A protein surface that mixes oily side chains with charged and polar ones poses a chemical problem: a binder has to cover the grease without stranding polar groups away from water. The target here, an Rrf2 family protein from Lactococcus, presented such a surface. Nothing was measured at the bench; the structures and outcomes were all computed.

Target sequence: MPLSSRFTIALHILSLLGTKDKEKMTSQLMAASIGVNPVVVRKVLGHLKTADIITVKRGQGGASIAKTPENITYFDVYRAVEVVPKAGLFNFHNNPNPACVVGKNIHAILDDDLAHAQETFESFLKTKTIAQLLDKTNQYIQD

Starting design, a 75-residue minibinder with two helices: DRERERERLERELERLLDEFFRALDELQEAFERVEEAENSGNDDDDFKAIDELVDAFEDFKEAYDDVYEILKKLQ

In silico complex, binder last:
Amino acid sequence: MPLSSRFTIALHILSLLGTKDKEKMTSQLMAASIGVNPVVVRKVLGHLKTADIITVKRGQGGASIAKTPENITYFDVYRAVEVVPKAGLFNFHNNPNPACVVGKNIHAILDDDLAHAQETFESFLKTKTIAQLLDKTNQYIQD
Amino acid sequence: DRERERERLERELERLLDEFFRALDELQEAFERVEEAENSGNDDDDFKAIDELVDAFEDFKEAYDDVYEILKKLQ
């Protein structure tokens, strides 16, 4: 089962890093706020750093968002933490052999549904930015 | 024998196709819940709805992989 909680944990981390909190967040503080094990937070931070979504300063104990939040999509975050292949979410070149009558008909039916599902999912995540996430987070803090 | 094994795999394929289309329906429902959460103005539901969308998409991918593996055995 894929770990969709990594994606949600990553969004929580980015929301914490983008708040007006004057103190830098440690992985233990973030873990307490999110409600997960600090080891999981550190793994997600590593993925976000490798993807250049965050930077980590030595000796100051903090991470910060590395790019303009308007230029970081939810899809960028998803790819960073869910290990998506560069060829896309599905590999259409691995479609079943059409030599069987059942396989041929199923291939034709499934390809359209797969392409549509992938396009819809990617397009949705590409329309969401970390700037939008931070705007919502600031609204919650003011409430 | 070989014919019995092929018939078993074909019945398994039918079950897996049902699961695939059910997963596709659940994925569509997850998209609808995300749209409802955005339209409701209740931002607390956005994280939950998006997490459920990602889960539904990953389940849909897994259901496809299961169908693909059975089709490989039938060739």

A script chose the mutations. Mutated residues always belong to the binder, and the residues they touch belong to the target.

## Trial 1: Phe57Ile and Leu71Phe

On the binder's second helix, Phe57 rested against Leu89, Phe90, Gln118 and Phe121, and Leu71 against Ile106. The prediction was that these mutations greatly weakened binding. The variant could not be placed reliably on the target, so no contacts explained the loss.

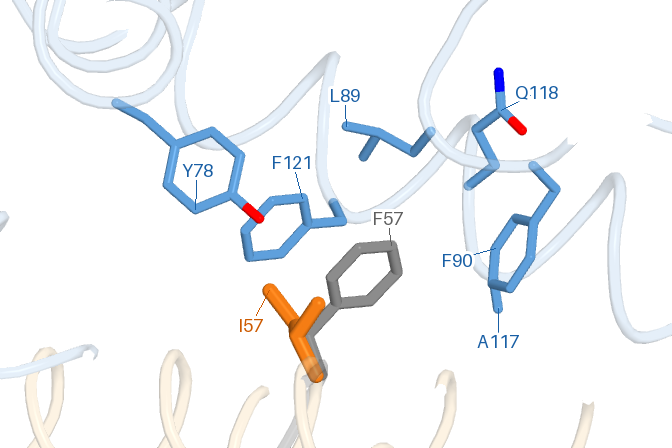
Phe57Ile laid onto the earlier pose, with the old side chain gray, the new one orange and target residues, including Phe90 and Phe121, blue. In every panel, a dashed line is a polar contact in that particular model; a bond that most other predictions lack is treated as absent in the text.

## Trial 2: Asp55Tyr and Leu71Ile

Asp55 had no regular partner, while Leu71 touched Ile106. This variant's predicted binding was about on par with the starting design, which was retained. Tyr55 hydrogen-bonded to the backbone of Ser5 and Ile71 still reached Ile106, but losses elsewhere may have offset the gain.

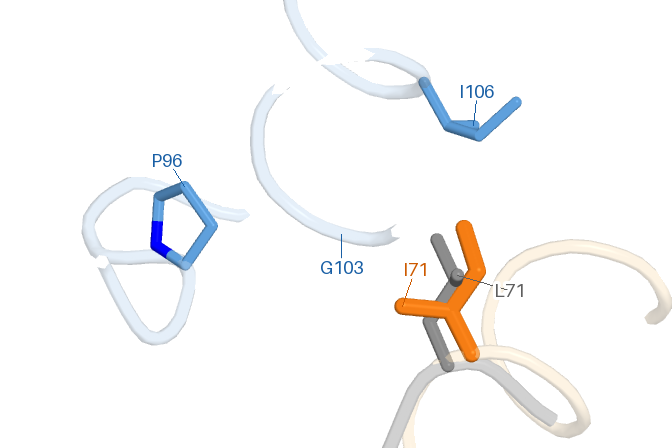
Leu71Ile beside target Pro96, Gly103 and Ile106.

## Trial 3: Asp51Glu and Phe57Trp

Asp51 hydrogen-bonded to Thr8, and Phe57 sat against Phe90 and Phe121. With both mutations introduced, the computed verdict was improvement, and they were carried forward.

Glu51 lay against Ser4 and Thr8. Trp57 covered Ala117, Gln118 and Phe121 and hydrogen-bonded to Tyr78. Tryptophan's broad ring with its polar NH plausibly suited this mixed patch, though either mutation could have contributed.

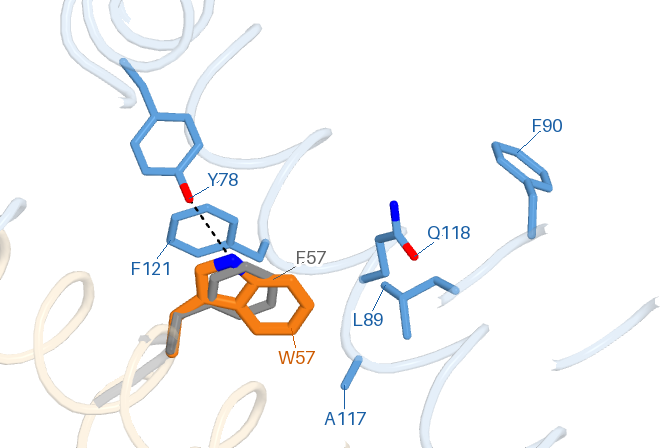
Phe57Trp among target Tyr78, Ala117, Gln118 and Phe121.

## Trial 4: Phe47Pro and Trp57Phe

Phe47, early in the second helix, touched Leu11, while Trp57 bonded to Tyr78. The pair was predicted to weaken binding sharply. Pro47 made no lasting contact, and Phe57 regained Phe90 but lacked the hydrogen bond. Proline, which has no backbone NH, may also have disturbed the helix.

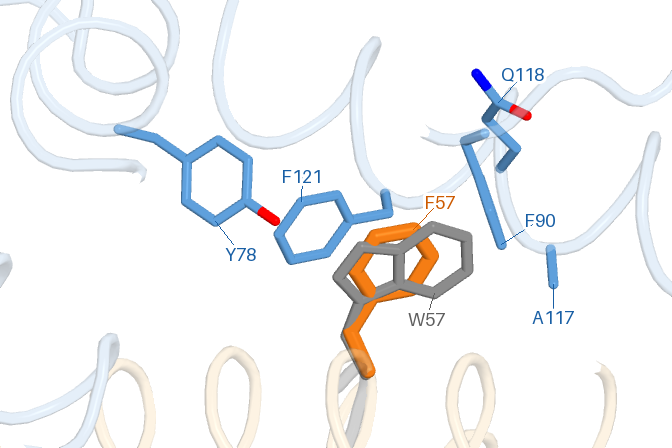
Trp57Phe near target Tyr78, Phe90 and Phe121.

## Trial 5: Asp55Thr and Lys61Trp

Asp55 now hydrogen-bonded to Ser4, while Lys61 bonded to Tyr78 and formed a salt bridge with Glu82. Modelled binding for this variant was far weaker than for the best design so far. No trustworthy arrangement emerged, so blaming the loss of those polar links remained a guess.

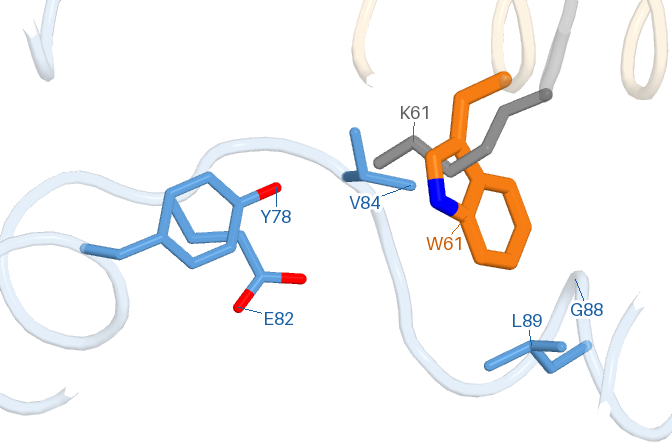
Lys61Trp near target Tyr78 and Glu82.

## Trial 6: Asp46Asn and Tyr64Asp

Asp46 paired with the charge of Lys136, and Tyr64 leaned on Phe92, Leu110 and Leu114. Once both were changed, the predicted result was severe impairment. The binder's placement was too uncertain to read, although a carboxylate would probably be costly among such oily neighbours.

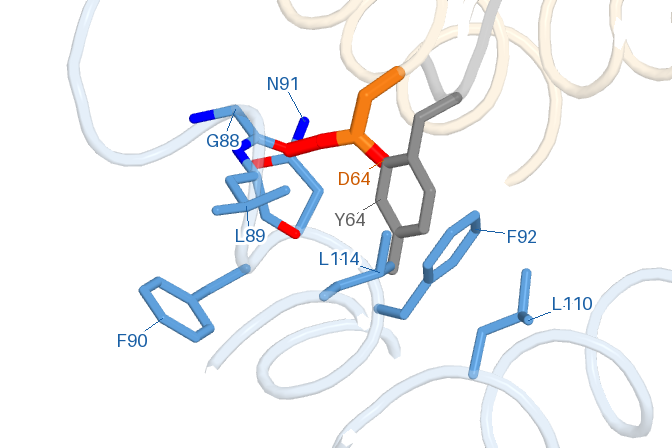
Tyr64Asp near target Phe92, Leu110 and Leu114.

## Trial 7: Tyr64Gln and Leu71Phe

Tyr64 occupied that same oily patch, and Leu71 met Ile106. The computation suggested that these mutations weakened binding greatly. Gln64 kept Leu114 and bonded to the backbone of Leu89, but left Phe92 and Leu110. Phe71 added Pro96 and Gly103. Lost aromatic cover at position 64 could explain the drop, but Leu71Phe had also featured in the poor result of trial 1.

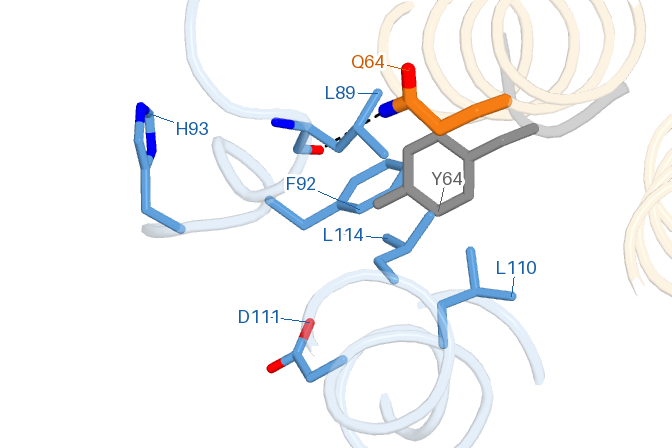
Tyr64Gln among target Leu89, Phe92, Leu110 and Leu114.

## Trial 8: Phe21Tyr and Asp43Phe

Phe21, on the first helix, touched Leu110. Asp43, at the start of the second, met Lys136 and hydrogen-bonded to Tyr140. This variant's predicted binding was stronger, making it the best design so far.

Tyr21 kept Leu110 and added a hydrogen bond to Asp113. Phe43 lay against Leu133, Lys136 and Tyr140, bonding to the last through its backbone. Both seemed to add an interaction while preserving their old partners.

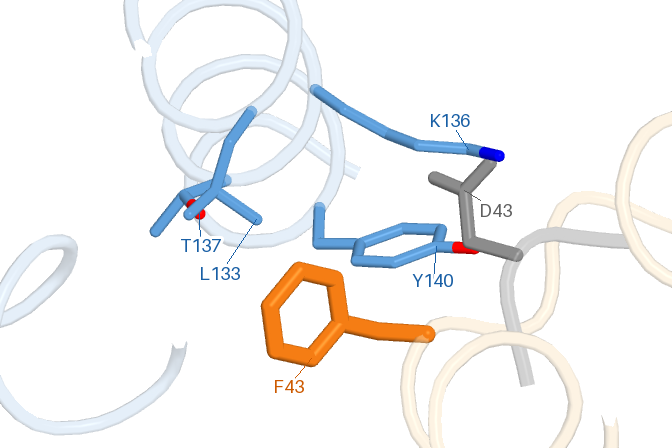
Asp43Phe beside target Leu133, Lys136 and Tyr140.

## Trial 9: Leu13Tyr, Glu58Ala and Asp65Tyr

Leu13 grazed Ile106 and Asp65 grazed Phe90, whereas Glu58 touched Leu3 and hydrogen-bonded to Tyr78. With all three replaced, the computed verdict was impairment. Neither tyrosine found a firm contact, and Ala58 was apparently too short to reach the glutamate's partners.

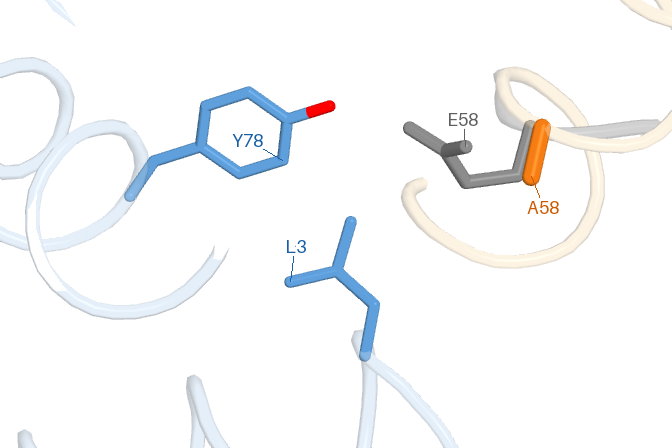
Glu58Ala near target Leu3 and Tyr78.

## Trial 10: Val34Lys and Phe43Gln

Val34, on the first helix, sat on Phe124, and Phe43 covered Leu133, Lys136 and Tyr140. The prediction was that this pair weakened binding. Lys34 still touched Phe124 but brought its positive charge close to Lys128. Gln43 bonded to Thr137 but gave up Leu133. Repulsion and thinner hydrophobic packing were both plausible causes.

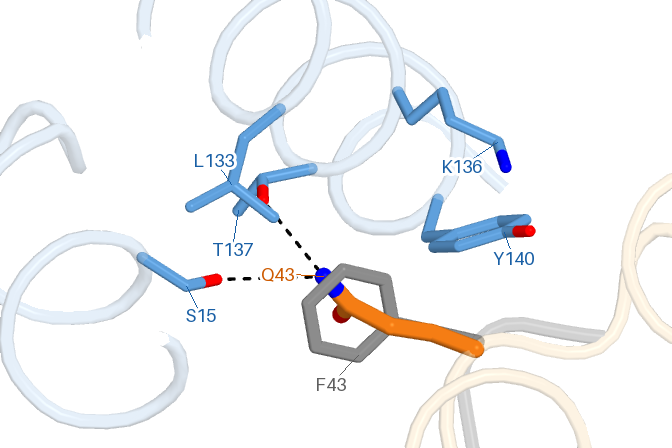
Phe43Gln beside target Leu133, Thr137 and Tyr140.

## Trial 11: Phe43Tyr, Val54Glu and Glu58Lys

Phe43 lay by Leu133 and Tyr140, Val54 nestled among Leu3, Ser4, Phe7 and Phe121, and Glu58 bonded to Tyr78. Expected binding for this variant fell far below that of the best design so far.

Tyr43 bonded to Ser15 but left Leu133, and Lys58 found no partner. Glu54 bonded to Ser5, yet placed a negative charge in a largely oily spot near the target's Glu82, probably an expensive trade.

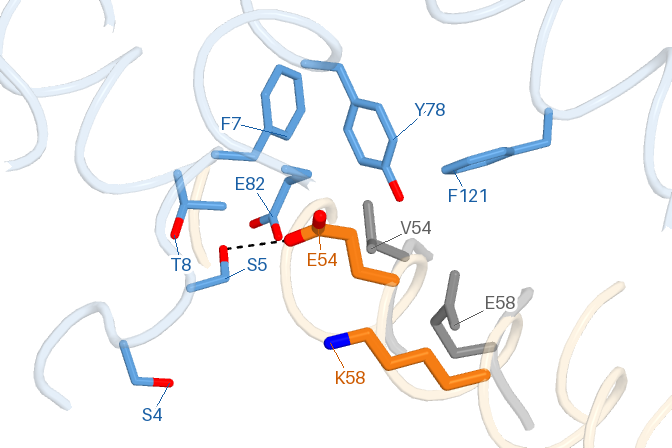
Val54Glu and Glu58Lys near target Ser5, Phe7, Tyr78 and Glu82.

## Trial 12: Leu13Ala and Glu51Leu

Leu13 only brushed Ile106, while Glu51 rested on Ser4 and Thr8. When both were mutated, predicted binding was badly impaired. Ala13 lost touch, Leu51 moved to Phe7, and the binder's Phe31 and Phe43 came away from Phe124 and Tyr140, respectively. Adding grease at this polar edge may have shifted the whole binder.

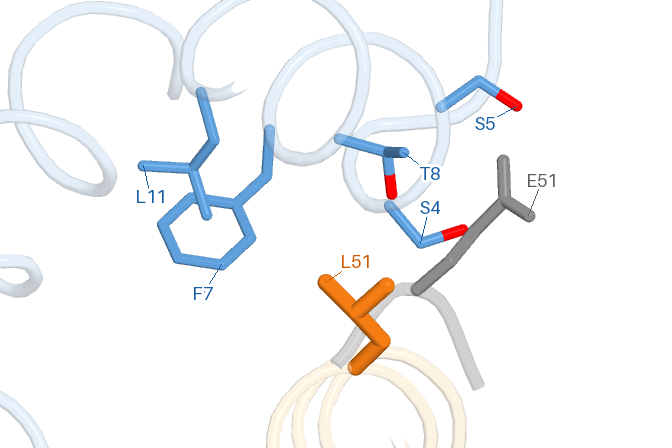
Glu51Leu among target Ser4, Phe7 and Thr8.

## Trial 13: Asp46Thr, Phe47Leu and Ile50Leu

Asp46 formed a salt bridge with Lys136, Phe47 touched Leu11, His12 and Leu133, and Ile50 met Phe7 and Phe124. Together the mutations were predicted to strengthen binding, and all were carried forward.

Thr46 had no regular partner, Leu47 kept Leu11 and His12, and Leu50 contacted Phe7 and Tyr74. The binder's Phe43 traded Tyr140 for His12. The leucines may have let the helices settle more snugly, though the contacts alone offered no clear explanation.

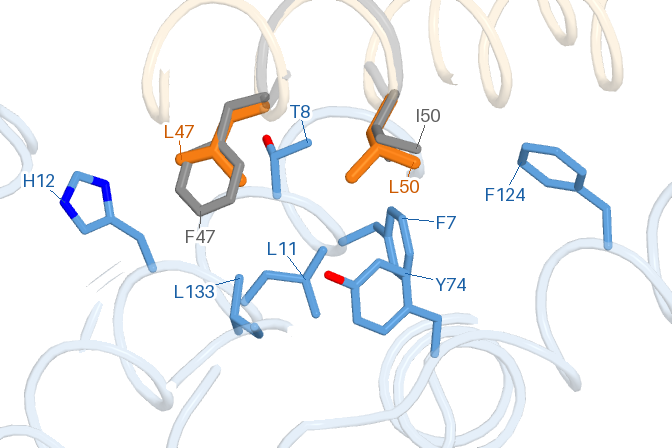
Phe47Leu and Ile50Leu among target Phe7, Leu11, His12 and Tyr74.

## Trial 14: Leu13Ala, Leu24Asp and Glu58Pro

The old contacts were all light: Leu13 with Ile106, Leu24 with Ala117, and Glu58 with Leu3 and Tyr78. This variant's modelled binding was far weaker than that of the best design so far. None of the replacements engaged the target, and the binder's Tyr21 lost its bond to Asp113. A mid-helix proline and a charge in place of leucine could each have distorted the binder.

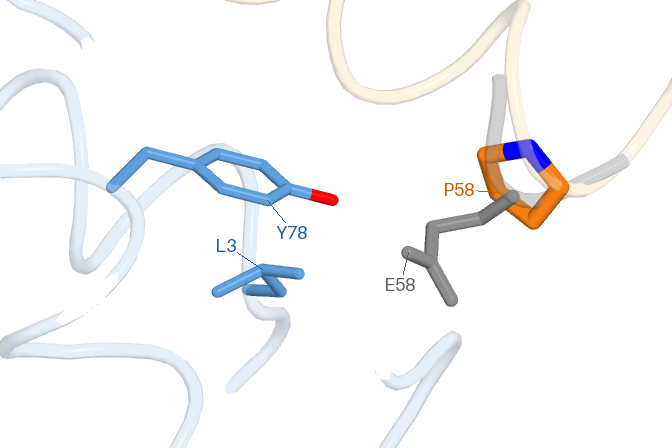
Glu58Pro near target Leu3 and Tyr78.

## Trial 15: Val34Gln, Glu35Met and Val54Tyr

Val34 and Glu35 touched Phe124, with Glu35 also salt-bridged to Lys128, and Val54 fitted among Leu3, Ser4, Phe7 and Tyr78. With these mutations in place, the computed verdict was impairment. Gln34 kept Phe124, Met35 disengaged, and Tyr54 bonded to Glu82 while leaving Leu3 and Ser4. The lost salt bridge or the extra bulk may have been responsible.

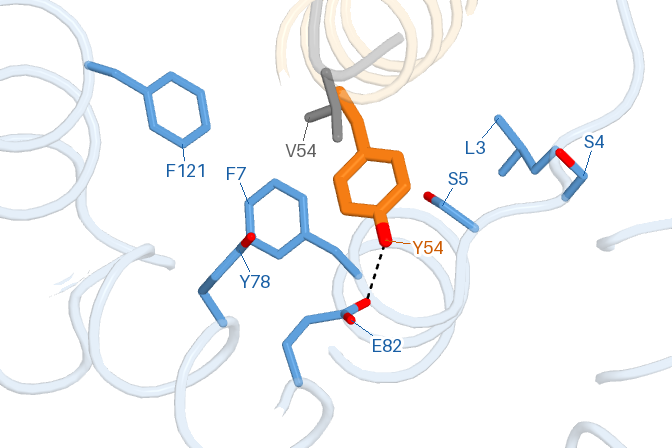
Val54Tyr among target Phe7, Tyr78 and Glu82.

## Trial 16: Leu13Tyr and Tyr68Glu

Leu13 skimmed Ile106, and Tyr68, late in the second helix, lay across Asn95, Pro96 and His107. The prediction was that this pair weakened binding. Tyr13 stayed marginal, while Glu68 touched His93 instead, suggesting that the ring's broad contact was missed.

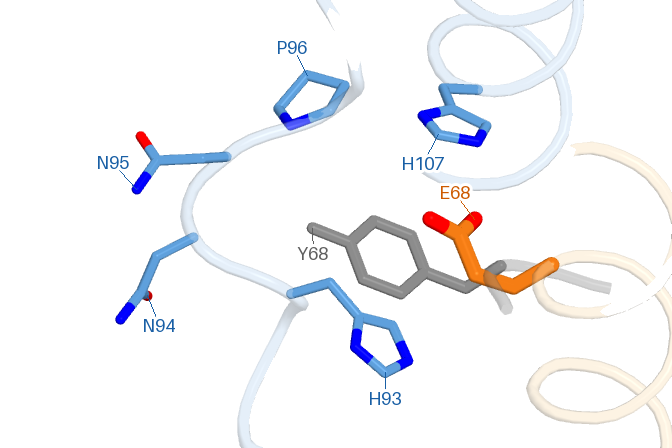
Tyr68Glu near target His93, Asn95, Pro96 and His107.

## What this target wants

The best design overall came from trial 13 and was predicted to bind far better than the start. It carried Phe21Tyr, Asp43Phe, Asp46Thr, Phe47Leu, Ile50Leu, Asp51Glu and Phe57Trp.

Final sequence: DRERERERLERELERLLDEFYRALDELQEAFERVEEAENSGNFDDTLKALEELVDAWEDFKEAYDDVYEILKKLQ

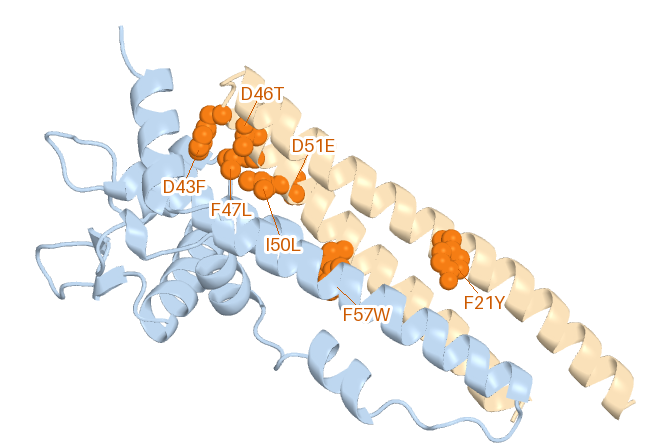
The final complex, with the target pale blue, the binder pale orange and side chains that differ from the start as orange spheres.

Because mutations always came in groups, preferences at single positions remained inferences. The predictions favored a long hydrophobic face, centred on the binder's Phe31, Leu53, Trp57 and Phe60 along the target helix from Leu114 to Phe124. Toward one end, they favored phenylalanine at binder position 43, leucines at 47 and 50, and a compact valine at 54. Toward the other, they favored aromatic rings at 64 and 68, with the binder's Leu17, Phe20 and Leu71 covering the target's Ile106 and Leu110.

Around that face, the favored polar side chains had matching target partners: Tyr21 with Asp113, Glu35 and Glu38 with Lys128, and Glu51 and Asp55 with Ser4. The predictions went against variants with prolines in the second helix, charges in oily patches, like charges side by side, or large hydrophobic replacements at binder positions 51 and 61.